Designing a small protein against HRI1

How can a binder cover patches of hydrocarbon when charged groups crowd around them? That is the problem posed by this site on Protein HRI1 from leotiomyceta, where aromatic and proline side chains lie among loops rich in glutamate. Burying nonpolar surface is generally favorable, but a charge stripped of its water needs a partner. All structures and binding effects described here are computed, and none has been measured.

The target sequence, possibly a single domain of the protein, is: MASISIRESIRWLPEEATEATTTIVLTSPEKRFVDLRIFNPEKAESKDEVPLERLDWAMAGTSSSVAIPERGPDATRSQWVHWIDSRTLDVENATDEGYMSPLDGNRVLEEGTMMNPETGLQTDYEEIWNDEEPKAVPSDTGSHIVVLDYQGNDGAAQRGRVVKLGKYCQGLLRDGDAITAERWEWRQDRGWYMSKNVNKSTQIPCEHVLDNWNKAKGTTFEYSGRTWTVIESE

The starting binder, of 86 residues, is: NPPYHLTARQLLFIARRRYRRHLRIWKRQGGNNRRAGRLLRRLERLLKRYERVIERAPNSPEAEAVLAEIFATAAQVAEILRALAQ

The predicted pose of the binder on its target:
């Protein structure tokens, strides 16, 4: 099932929960995701122009879940296999796991262990997510769900993904050591706008999928010297 | 998991935000613990030094050594602040 997941908090045990980022994960019907974790601006920083150091972590890949009723009703173990990861080119060994437990409302508790960048140490954590179902925006005259992939000639060093889902569109592009990303949002009083431009992004085709997208799954097109493929279009 | 490649600028940014968070917690607790106060002042100096060093030589042994001192000092602050919250 497609989902928009917005992180409410992260707690690095045994410390208190906090949320220094605006983290949004878009997961397609076929479980392809783009996860952008972007530090919120401090007083002097731009709200929408994001230098690379303000990108906490960006990932794209596929997710899966297995029921674990031993941990409670509707508890699952989720796995996220990375295809693009802002923190490593070694994506074949970059897989996250987490134990998911429903909370009140649309909230979900994730528990796991991962490297804490504040310490450099593997640390137990708790994340609380707010999940929402994507809804097509009123102005959208084309496909409401779009996934685009780019795969260049240099394996994991040349990959990109765009996911349009509900009122969001996120894109992530790696070219060697260069990471760029974009977040687009829709609001009724404004329409679509780019809310985050990470590392002066100009080469991700997010804007093209926002309105009137009618290209079918399997179609390819050129954008900024790269061939992108339509992986999902609904 | 594979080794992650955080740039020196990313590590500075993360460490500076941790320092500011600890400073706020220390002040909220009254700002009276003198050892935490000294360590927070040391962190501020270490962060300024790290920024200067990585501007010249971001992957140097000096940069790594200063970063290790930042991590160790921040860990000591975190321990004191947690004990005071009890």
């Amino acid at each position: 099932m497609a989902s928009i997941s917005i992180r409410e908090s992260i707690r690095w045990l045994p410390e208190e929960a906090t949320e220094a980022t605006t983290t949004i994960v878009l997961t397609s019907p076929e479980k392809r995701f783009v996860d952008l974790r972007i530090f919120n601006p401090e007083k002097a920083e731009s709200k929408d122009e994001v230098p690379l150091e303000r990108l906490d972590w960006a990932m794209a890949g596929t997710s899966s879940s297995v029921a674990i009723p031993e941990r409670g009703p509707d508890a699952t173990r989720s796995q996220w296999v990375h295809w693009i990861d802002s923190r490593t080119l070694d994506v074949e060994n970059a897989t996250d796991e987490g134990y998911m437990s429903p909370l009140d409302g649309n909230r979900v508790l994730e528990e796991g262990t991962m490297m804490n960048p504040e310490t450099g140490l593997q640390t137990d954590y708790e994340e609380i997510w707010n999940d929402e179902e994507p809804k097509a925006v009123p102005s959208d005259t084309g496909s409401h769900i779009v996934v685009l992939d780019y795969q260049g000639n240099d394996g994991a060093a040349q990959r990109g993904r765009v996911v349009k889902l509900g009122k969001y569109c996120q894109g992530l592009l790696r070219d060697g050591d260069a990471i760029t990303a974009e977040r687009w949002e829709w609001r009724q009083d404004r329409g679509w706008y780019m809310s985050k431009n990470v590392n002066k992004s100009t080469q991700i085709p997010c804007e093209h999928v926002l309105d009137n997208w009618n290209k079918a799954k399997g179609t390819t097109f050129e954008y900024s010297g790269r061939t992108w493929t339509v992986i999902e279009s609904e | 998991n594979p080794p992650y490649h955080l740039t020196a600028r990313q590590l500075l940014f993360i460490a500076r935000r941790r320092y500011r968070r600890h400073l706020r917690i220390w002040k909220r607790q009254g700002g009276n613990n003198r050892r935490a106060g000294r360590l927070l002042r040391r962190l501020e100096r270490l962060l300024k030094r790290y920024e200067r060093v990585i501007e010249r030589a971001p992957n140097s042994p000096e940069a790594e050594a200063v970063l290790a001192e930042i991590f160790a000092t921040a860990a000591q602050v975190a321990e004191i602040l947690r004990a005071l919250a009890q």

The binder meets the target through its N-terminal loop, its first helix and part of its third. Every mutation is in the binder, and each trial is compared with the baseline, the best design up to that point.

Q: In trial 1, is predicted binding lost with tyrosine in place of Leu11 and isoleucine in place of Arg17?

A: No, it is gained, and this variant becomes the baseline. On the first helix, Arg17 rests against the target's Phe39, hydrogen-bonds to the backbone of Asn40 and forms salt bridges with Glu42 and Glu45, but it also sits near the target's positive Arg54. Ile17 merely grazes the target's Ala20 and Phe39, while Tyr11, like the leucine, only brushes its Pro117. Elsewhere, the binder's Arg9, Arg21 and Ile25 gain contacts as Tyr4, Leu6 and Phe13 lose some. Relief from charge repulsion may outweigh the lost salt bridges, though neither mutation is tested alone.

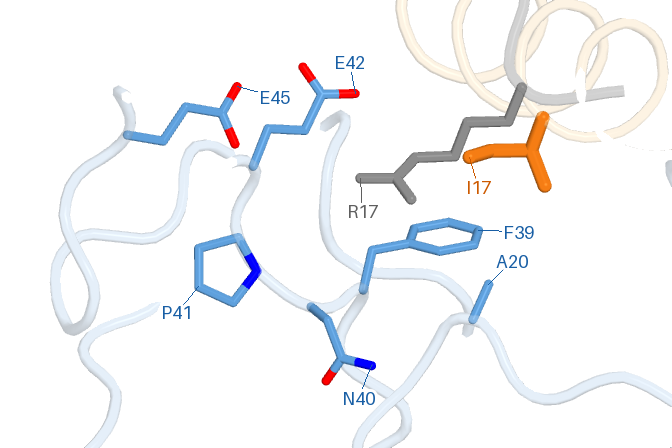
Isoleucine in place of Arg17 near the target's Phe39, Glu42 and Glu45, with the old side chain gray, the new one orange and target residues blue. Throughout, dashed lines are the polar contacts of just the one model drawn; only those that persist from model to model count as bonds in the text.

Q: In trial 2, is predicted binding better with lysine in place of Arg9, methionine in place of Gln10 and leucine in place of Tyr11, or not?

A: It is far worse, and the baseline stays. Arg9 and Gln10 of the first helix both lie against the target's Glu53, the arginine forming a salt bridge. The variant cannot be placed reliably on the target, so there are no new contacts to compare. Leu11 simply restores the starting residue, which casts suspicion on the mutations beside Glu53 without proving the case.

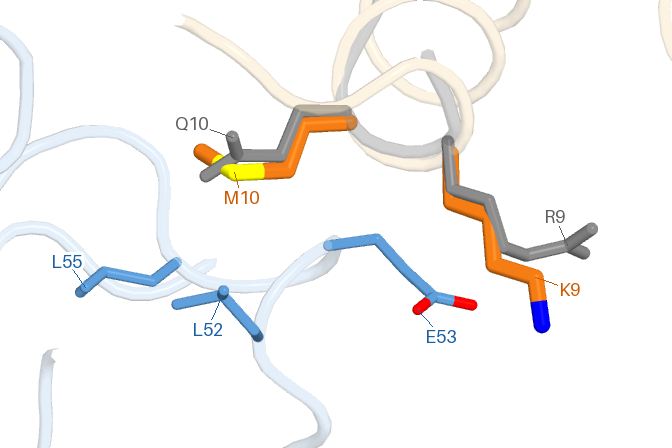
Lysine in place of Arg9 and methionine in place of Gln10, laid onto the earlier pose beside the target's Leu52, Glu53 and Leu55.

Q: In trial 3, does lysine in place of Gln10 leave predicted binding unchanged?

A: Yes, essentially, so it is not adopted. Lys10 keeps glutamine's contact with the target's Glu53 and adds a hydrogen bond to the backbone of Leu55. The binder's Tyr4 also regains the target's Thr88. An exposed hydrogen bond may be worth little because it replaces one to water.

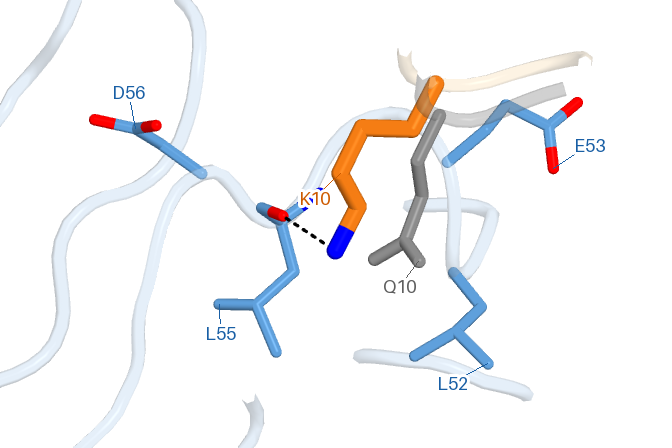
Lysine in place of Gln10 beside the target's Glu53, Leu55 and Asp56.

Q: In trial 4, with leucine in place of Pro2, alanine in place of Tyr4 and tryptophan in place of His5, is the binder expected to hold more tightly or more loosely than the baseline?

A: More loosely, and the mutations are dropped. In the N-terminal loop, Pro2 nestles against the target's Thr88, Asp90, Asn93 and Ala94, Tyr4 engages its Arg87, Met115 and Pro117, and His5 makes a backbone hydrogen bond with Arg87. Afterward, Leu2 only skims the target's Thr119, Ala4 holds nothing consistently, and the binder's Asn1 loses its bond to Thr95. Trp5 leans on the target's Arg87 and Pro117, but apparently cannot make up for the lost tyrosine ring and hydrogen bonds.

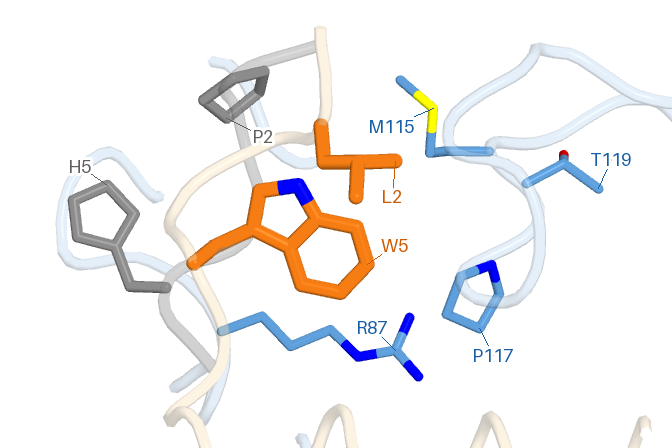
Leucine in place of Pro2 and tryptophan in place of His5, with the old binder laid onto the new pose near the target's Arg87, Met115, Pro117 and Thr119.

Q: In trial 5, is predicted binding lost with threonine in place of Arg21 and asparagine in place of Ala78?

A: Yes, it declines sharply, and the baseline stands. Arg21 reaches from the first helix to pair with the target's Glu15 and Glu118 and to touch Thr18. Short, neutral threonine does none of this, and the binder's Ile25 also parts from the target's Glu16. On the third helix, Asn78 is as marginal a neighbor of Glu15 as alanine is. The missing arginine is the likelier cause.

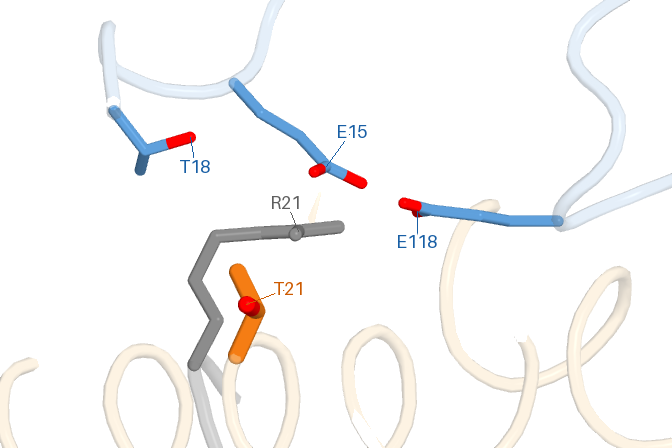
Threonine in place of Arg21 near the target's Glu15, Thr18 and Glu118.

Q: In trial 6, is predicted binding better with glutamate in place of Arg28 and leucine in place of Phe71, or not?

A: Not better; it is about the same, and neither is kept. Reversing the charge at position 28 ends a salt bridge with the target's Glu16. On the third helix, Leu71 scarcely reaches the target's Glu118, which the phenylalanine covers. The binder's Arg18 loses its pairing with Glu15, while Gln10 gains a bond to the target's Leu55 backbone. Neither Arg28 nor the ring at 71 seems essential.

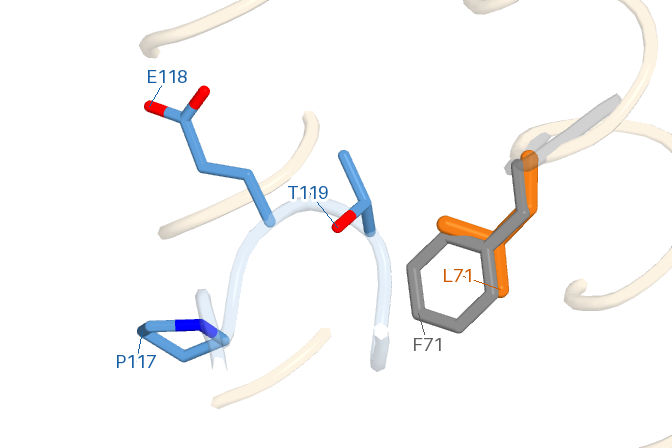
Leucine in place of Phe71 beside the target's Pro117, Glu118 and Thr119.

Q: In trial 7, do arginine in place of Pro2 and tyrosine in place of Phe13 leave predicted binding unchanged?

A: Yes, roughly, so the baseline holds. Arg2 trades most of proline's contacts for the target's Trp57 and a salt bridge with Asp96, and the binder's Asn1 lets go of Thr95. On the first helix, Tyr13 keeps the target's Phe39 and Arg54, adds Glu53 and hydrogen-bonds to Glu45. The gains may just offset the losses and the cost of taking polar groups out of water.

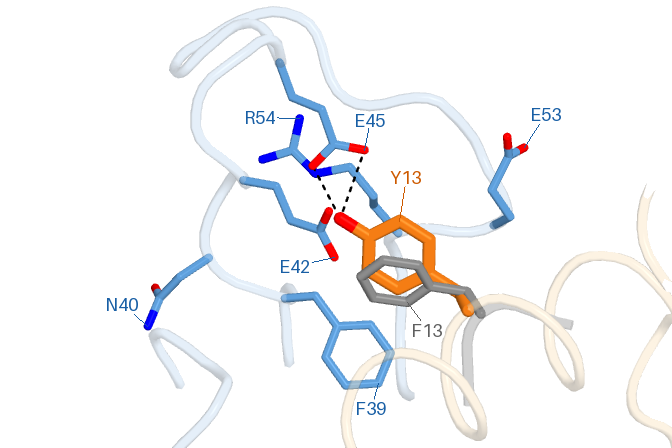
Tyrosine in place of Phe13 among the target's Phe39, Glu45, Glu53 and Arg54.

Q: In trial 8, do methionine in place of Pro3 and histidine in place of Arg20 make modelled binding tighter or looser?

A: Looser, and both are discarded. Met3, like proline, has only glancing contact with the target's Arg87 and Thr88. On the first helix, His20 gives up arginine's salt bridge to the target's Glu42. The binder's Gln10 gains the backbone bond to Leu55, but its Asn1 and Pro2 lose the target's Thr95 and Asp90, respectively. Removing a rigid proline may unsettle the loop, although the two effects cannot be separated.

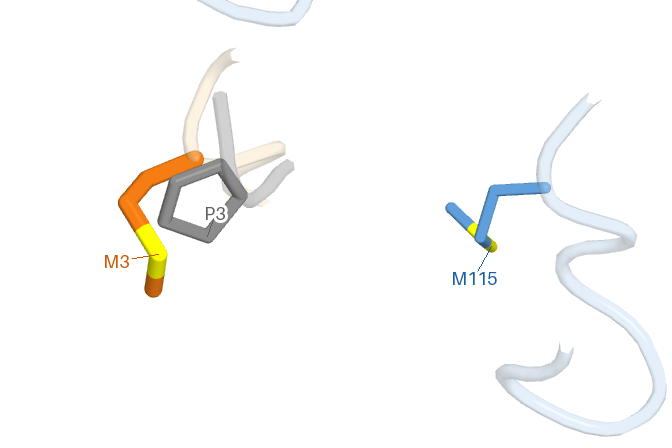
Methionine in place of Pro3 near the target's Met115.

Q: In trial 9, is predicted binding lost with valine in place of Phe13?

A: No, it improves, giving a new baseline. Val13 keeps the ring's contacts with the target's Phe39 and Arg54 and adds Glu53. As the only mutation it earns the credit, but such similar contacts hardly explain the gain. Perhaps a compact side chain lets the helix settle more comfortably.

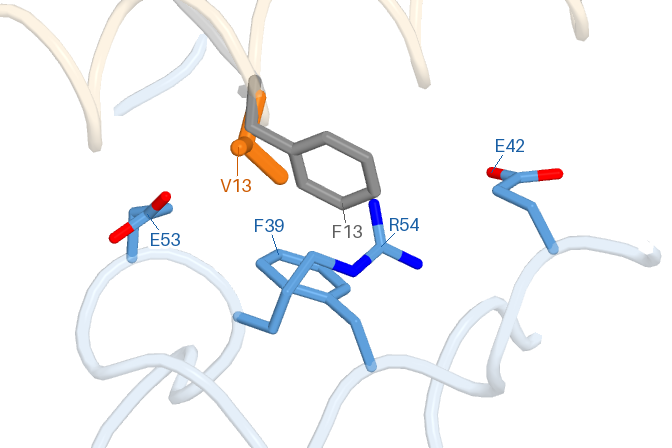
Valine in place of Phe13 beside the target's Phe39, Glu53 and Arg54.

Q: In trial 10, is predicted binding better with lysine in place of Gln10, leucine in place of Tyr11 and arginine in place of Phe71, or not?

A: Better, yes, and all three enter the baseline. Where Phe71 only lies against the target's Glu118, Arg71 hydrogen-bonds to the backbone of Pro117 and Glu118 and rests on Thr119. A long hydrogen-bond donor is well suited to a loop's exposed carbonyls. Lys10 again bonds to the target's Leu55 backbone, Leu11 remains at the fringe of Pro117, and the binder's Arg9 loses its salt bridge to Glu53. Since Lys10 alone makes little difference in trial 3, Arg71 is the most plausible contributor, though it is not isolated.

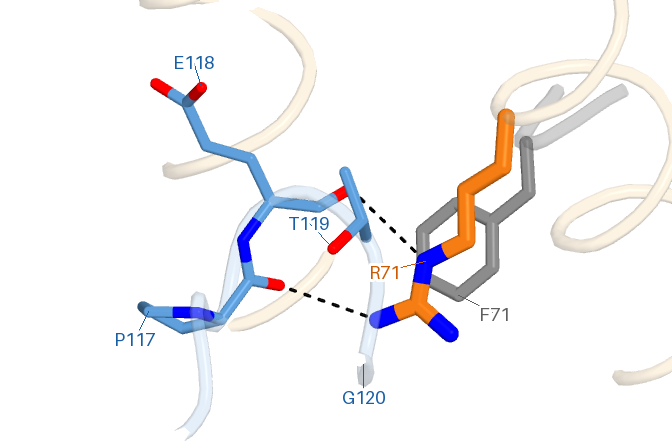
Arginine in place of Phe71 along the target's Pro117, Glu118, Thr119 and Gly120.

Q: In trial 11, do phenylalanine in place of Leu11, asparagine in place of Ile25 and serine in place of Arg71 leave predicted binding unchanged?

A: No, it goes down, and the baseline is retained. None of the new side chains keeps a lasting hold: position 11 leaves the target's Pro117, position 25 its Glu16, and position 71 the loop backbone. The binder's Tyr4 and His22 also lose contacts, while Lys10 reaches the target's Asp56 but nears the like-charged Arg87. Serine is probably too short to replace arginine, though the other mutations may share the blame.

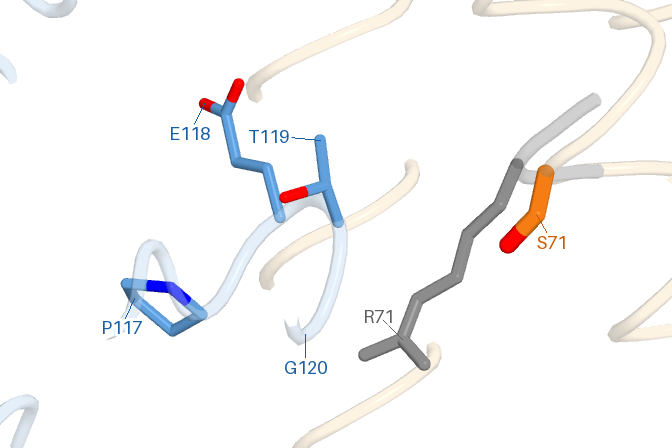
Serine in place of Arg71 opposite the target's loop from Pro117 to Gly120.

Q: In trial 12, do tryptophan in place of Asn1, serine in place of Pro2 and glutamine in place of Arg9 give tighter or looser predicted binding?

A: Neither; it is about as good, and the baseline stays. Trp1 loses asparagine's faint contact with the target's Asn93 and Thr95, and Ser2 abandons proline's patch to brush Met115. Gln9 lies against the target's Glu53 just as arginine does. The binder's tip appears dispensable, as does the charge at position 9.

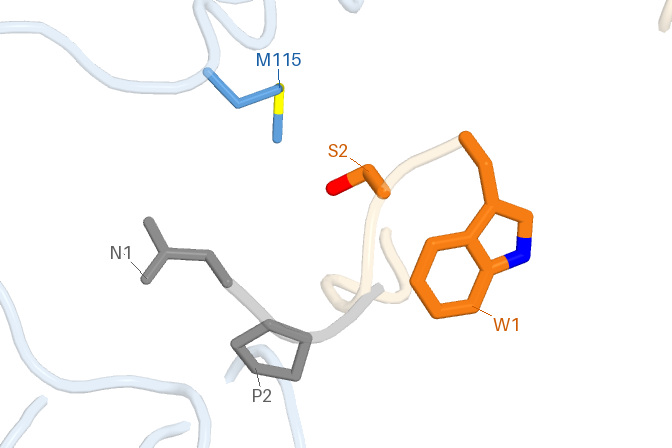
Tryptophan in place of Asn1 and serine in place of Pro2, with the old binder laid onto the new pose near the target's Met115.

Q: In trial 13, is predicted binding lost with glutamine in place of Arg20 and phenylalanine in place of Ala78?

A: No, it is preserved, though without a gain neither is adopted. Gln20 reduces the salt bridge with the target's Glu42 to a slight touch, while Phe78 keeps the target's Glu15 and extends to Pro14. Either both effects are small or they cancel, so that salt bridge alone may not account for trial 8.

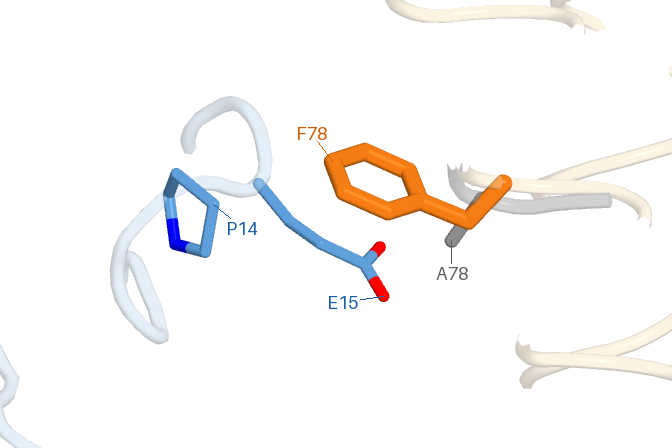
Phenylalanine in place of Ala78 beside the target's Pro14 and Glu15.

Q: In trial 14, is predicted binding better with threonine in place of Ile17 and asparagine in place of Arg71, or not?

A: It is worse, so both are set aside. Thr17 still meets the target's Phe39, but brings a hydroxyl to a nonpolar ring. Asn71 loses the backbone hydrogen bonds and only just reaches the target's Glu118. The binder's Arg9 recovers its salt bridge, yet Ile14 leaves the target's Phe39 and Tyr4 leaves Trp57. Either mutation could be responsible.

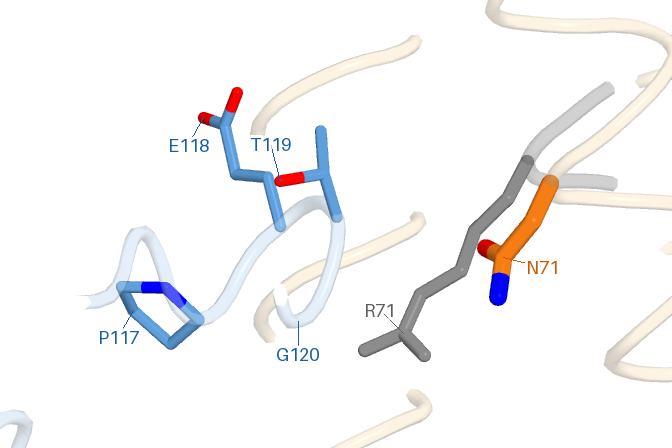
Asparagine in place of Arg71 near the target's Pro117, Glu118 and Thr119.

Q: In trial 15, does valine in place of Ile17 leave predicted binding unchanged?

A: Yes, near enough, and isoleucine stays. Both branched, nonpolar side chains sit against the target's Phe39, so isoleucine's extra carbon seems to add little.

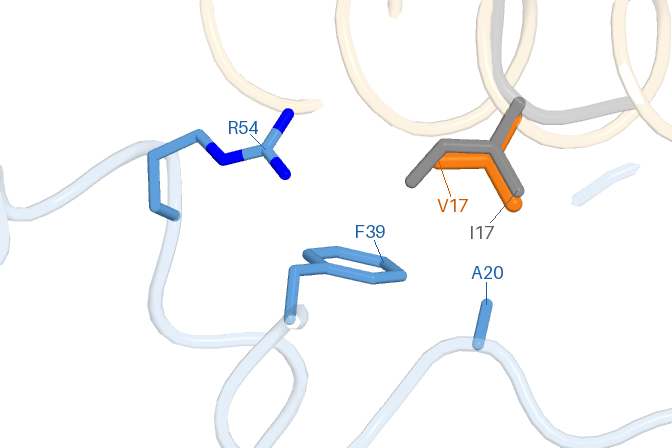
Valine in place of Ile17 near the target's Ala20, Phe39 and Arg54.

Q: In trial 16, with leucine in place of Ile17, aspartate in place of Arg18 and valine in place of Arg71, is binding expected to be tighter or looser?

A: Much looser, and the baseline stands. No dependable bound arrangement emerges, so only the old contacts offer clues. On the first helix, Arg18 pairs with the target's Glu15 and Glu118, which should repel an aspartate. Valine's side chain cannot donate the hydrogen bonds of Arg71. Leucine beside the target's Phe39 looks milder, but its effect is unknown.

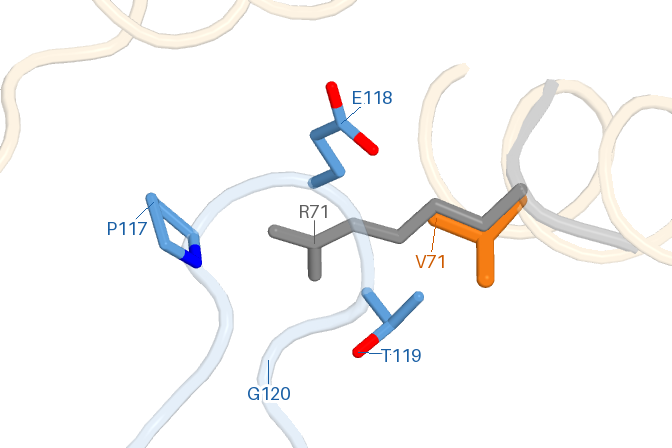
Valine in place of Arg71, laid onto the earlier pose beside the target's loop from Pro117 to Gly120.

The best design overall comes from trial 10. It differs from the start by Lys10, Val13, Ile17 and Arg71, and is predicted to bind far better, with a confidently modelled interface.

Its sequence is: NPPYHLTARKLLVIARIRYRRHLRIWKRQGGNNRRAGRLLRRLERLLKRYERVIERAPNSPEAEAVLAEIRATAAQVAEILRALAQ

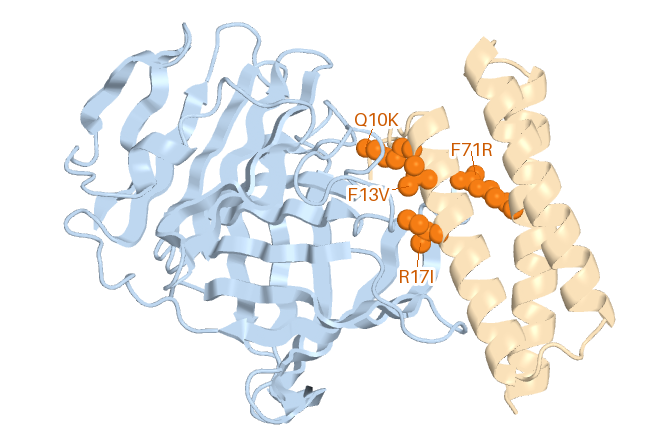
The final complex, with the target pale blue, the binder pale orange and the side chains that differ from the start as orange spheres.

What, then, does this target want? Around its Phe39, the predictions favor compact nonpolar binder residues: valine at 13 and isoleucine or valine at 17, alongside Ile14, which is never varied. Facing its Glu15 and Glu118, they favor arginines at 18 and 21, with another at 71 to reach the backbone of Pro117 and Glu118. They also favor keeping Pro3, Tyr4 and His5 by the target's Arg87, and lysine or glutamine at 10 by its Glu53. Much of this rests on combined mutations. Binder positions 1, 2 and 28 look more forgiving, and extra contacts do not reliably help. The predictions argue against shortening the arginines at 21 and 71, placing an acid at 18 among the target's glutamates, and perhaps placing a positive charge at 17 near its Arg54.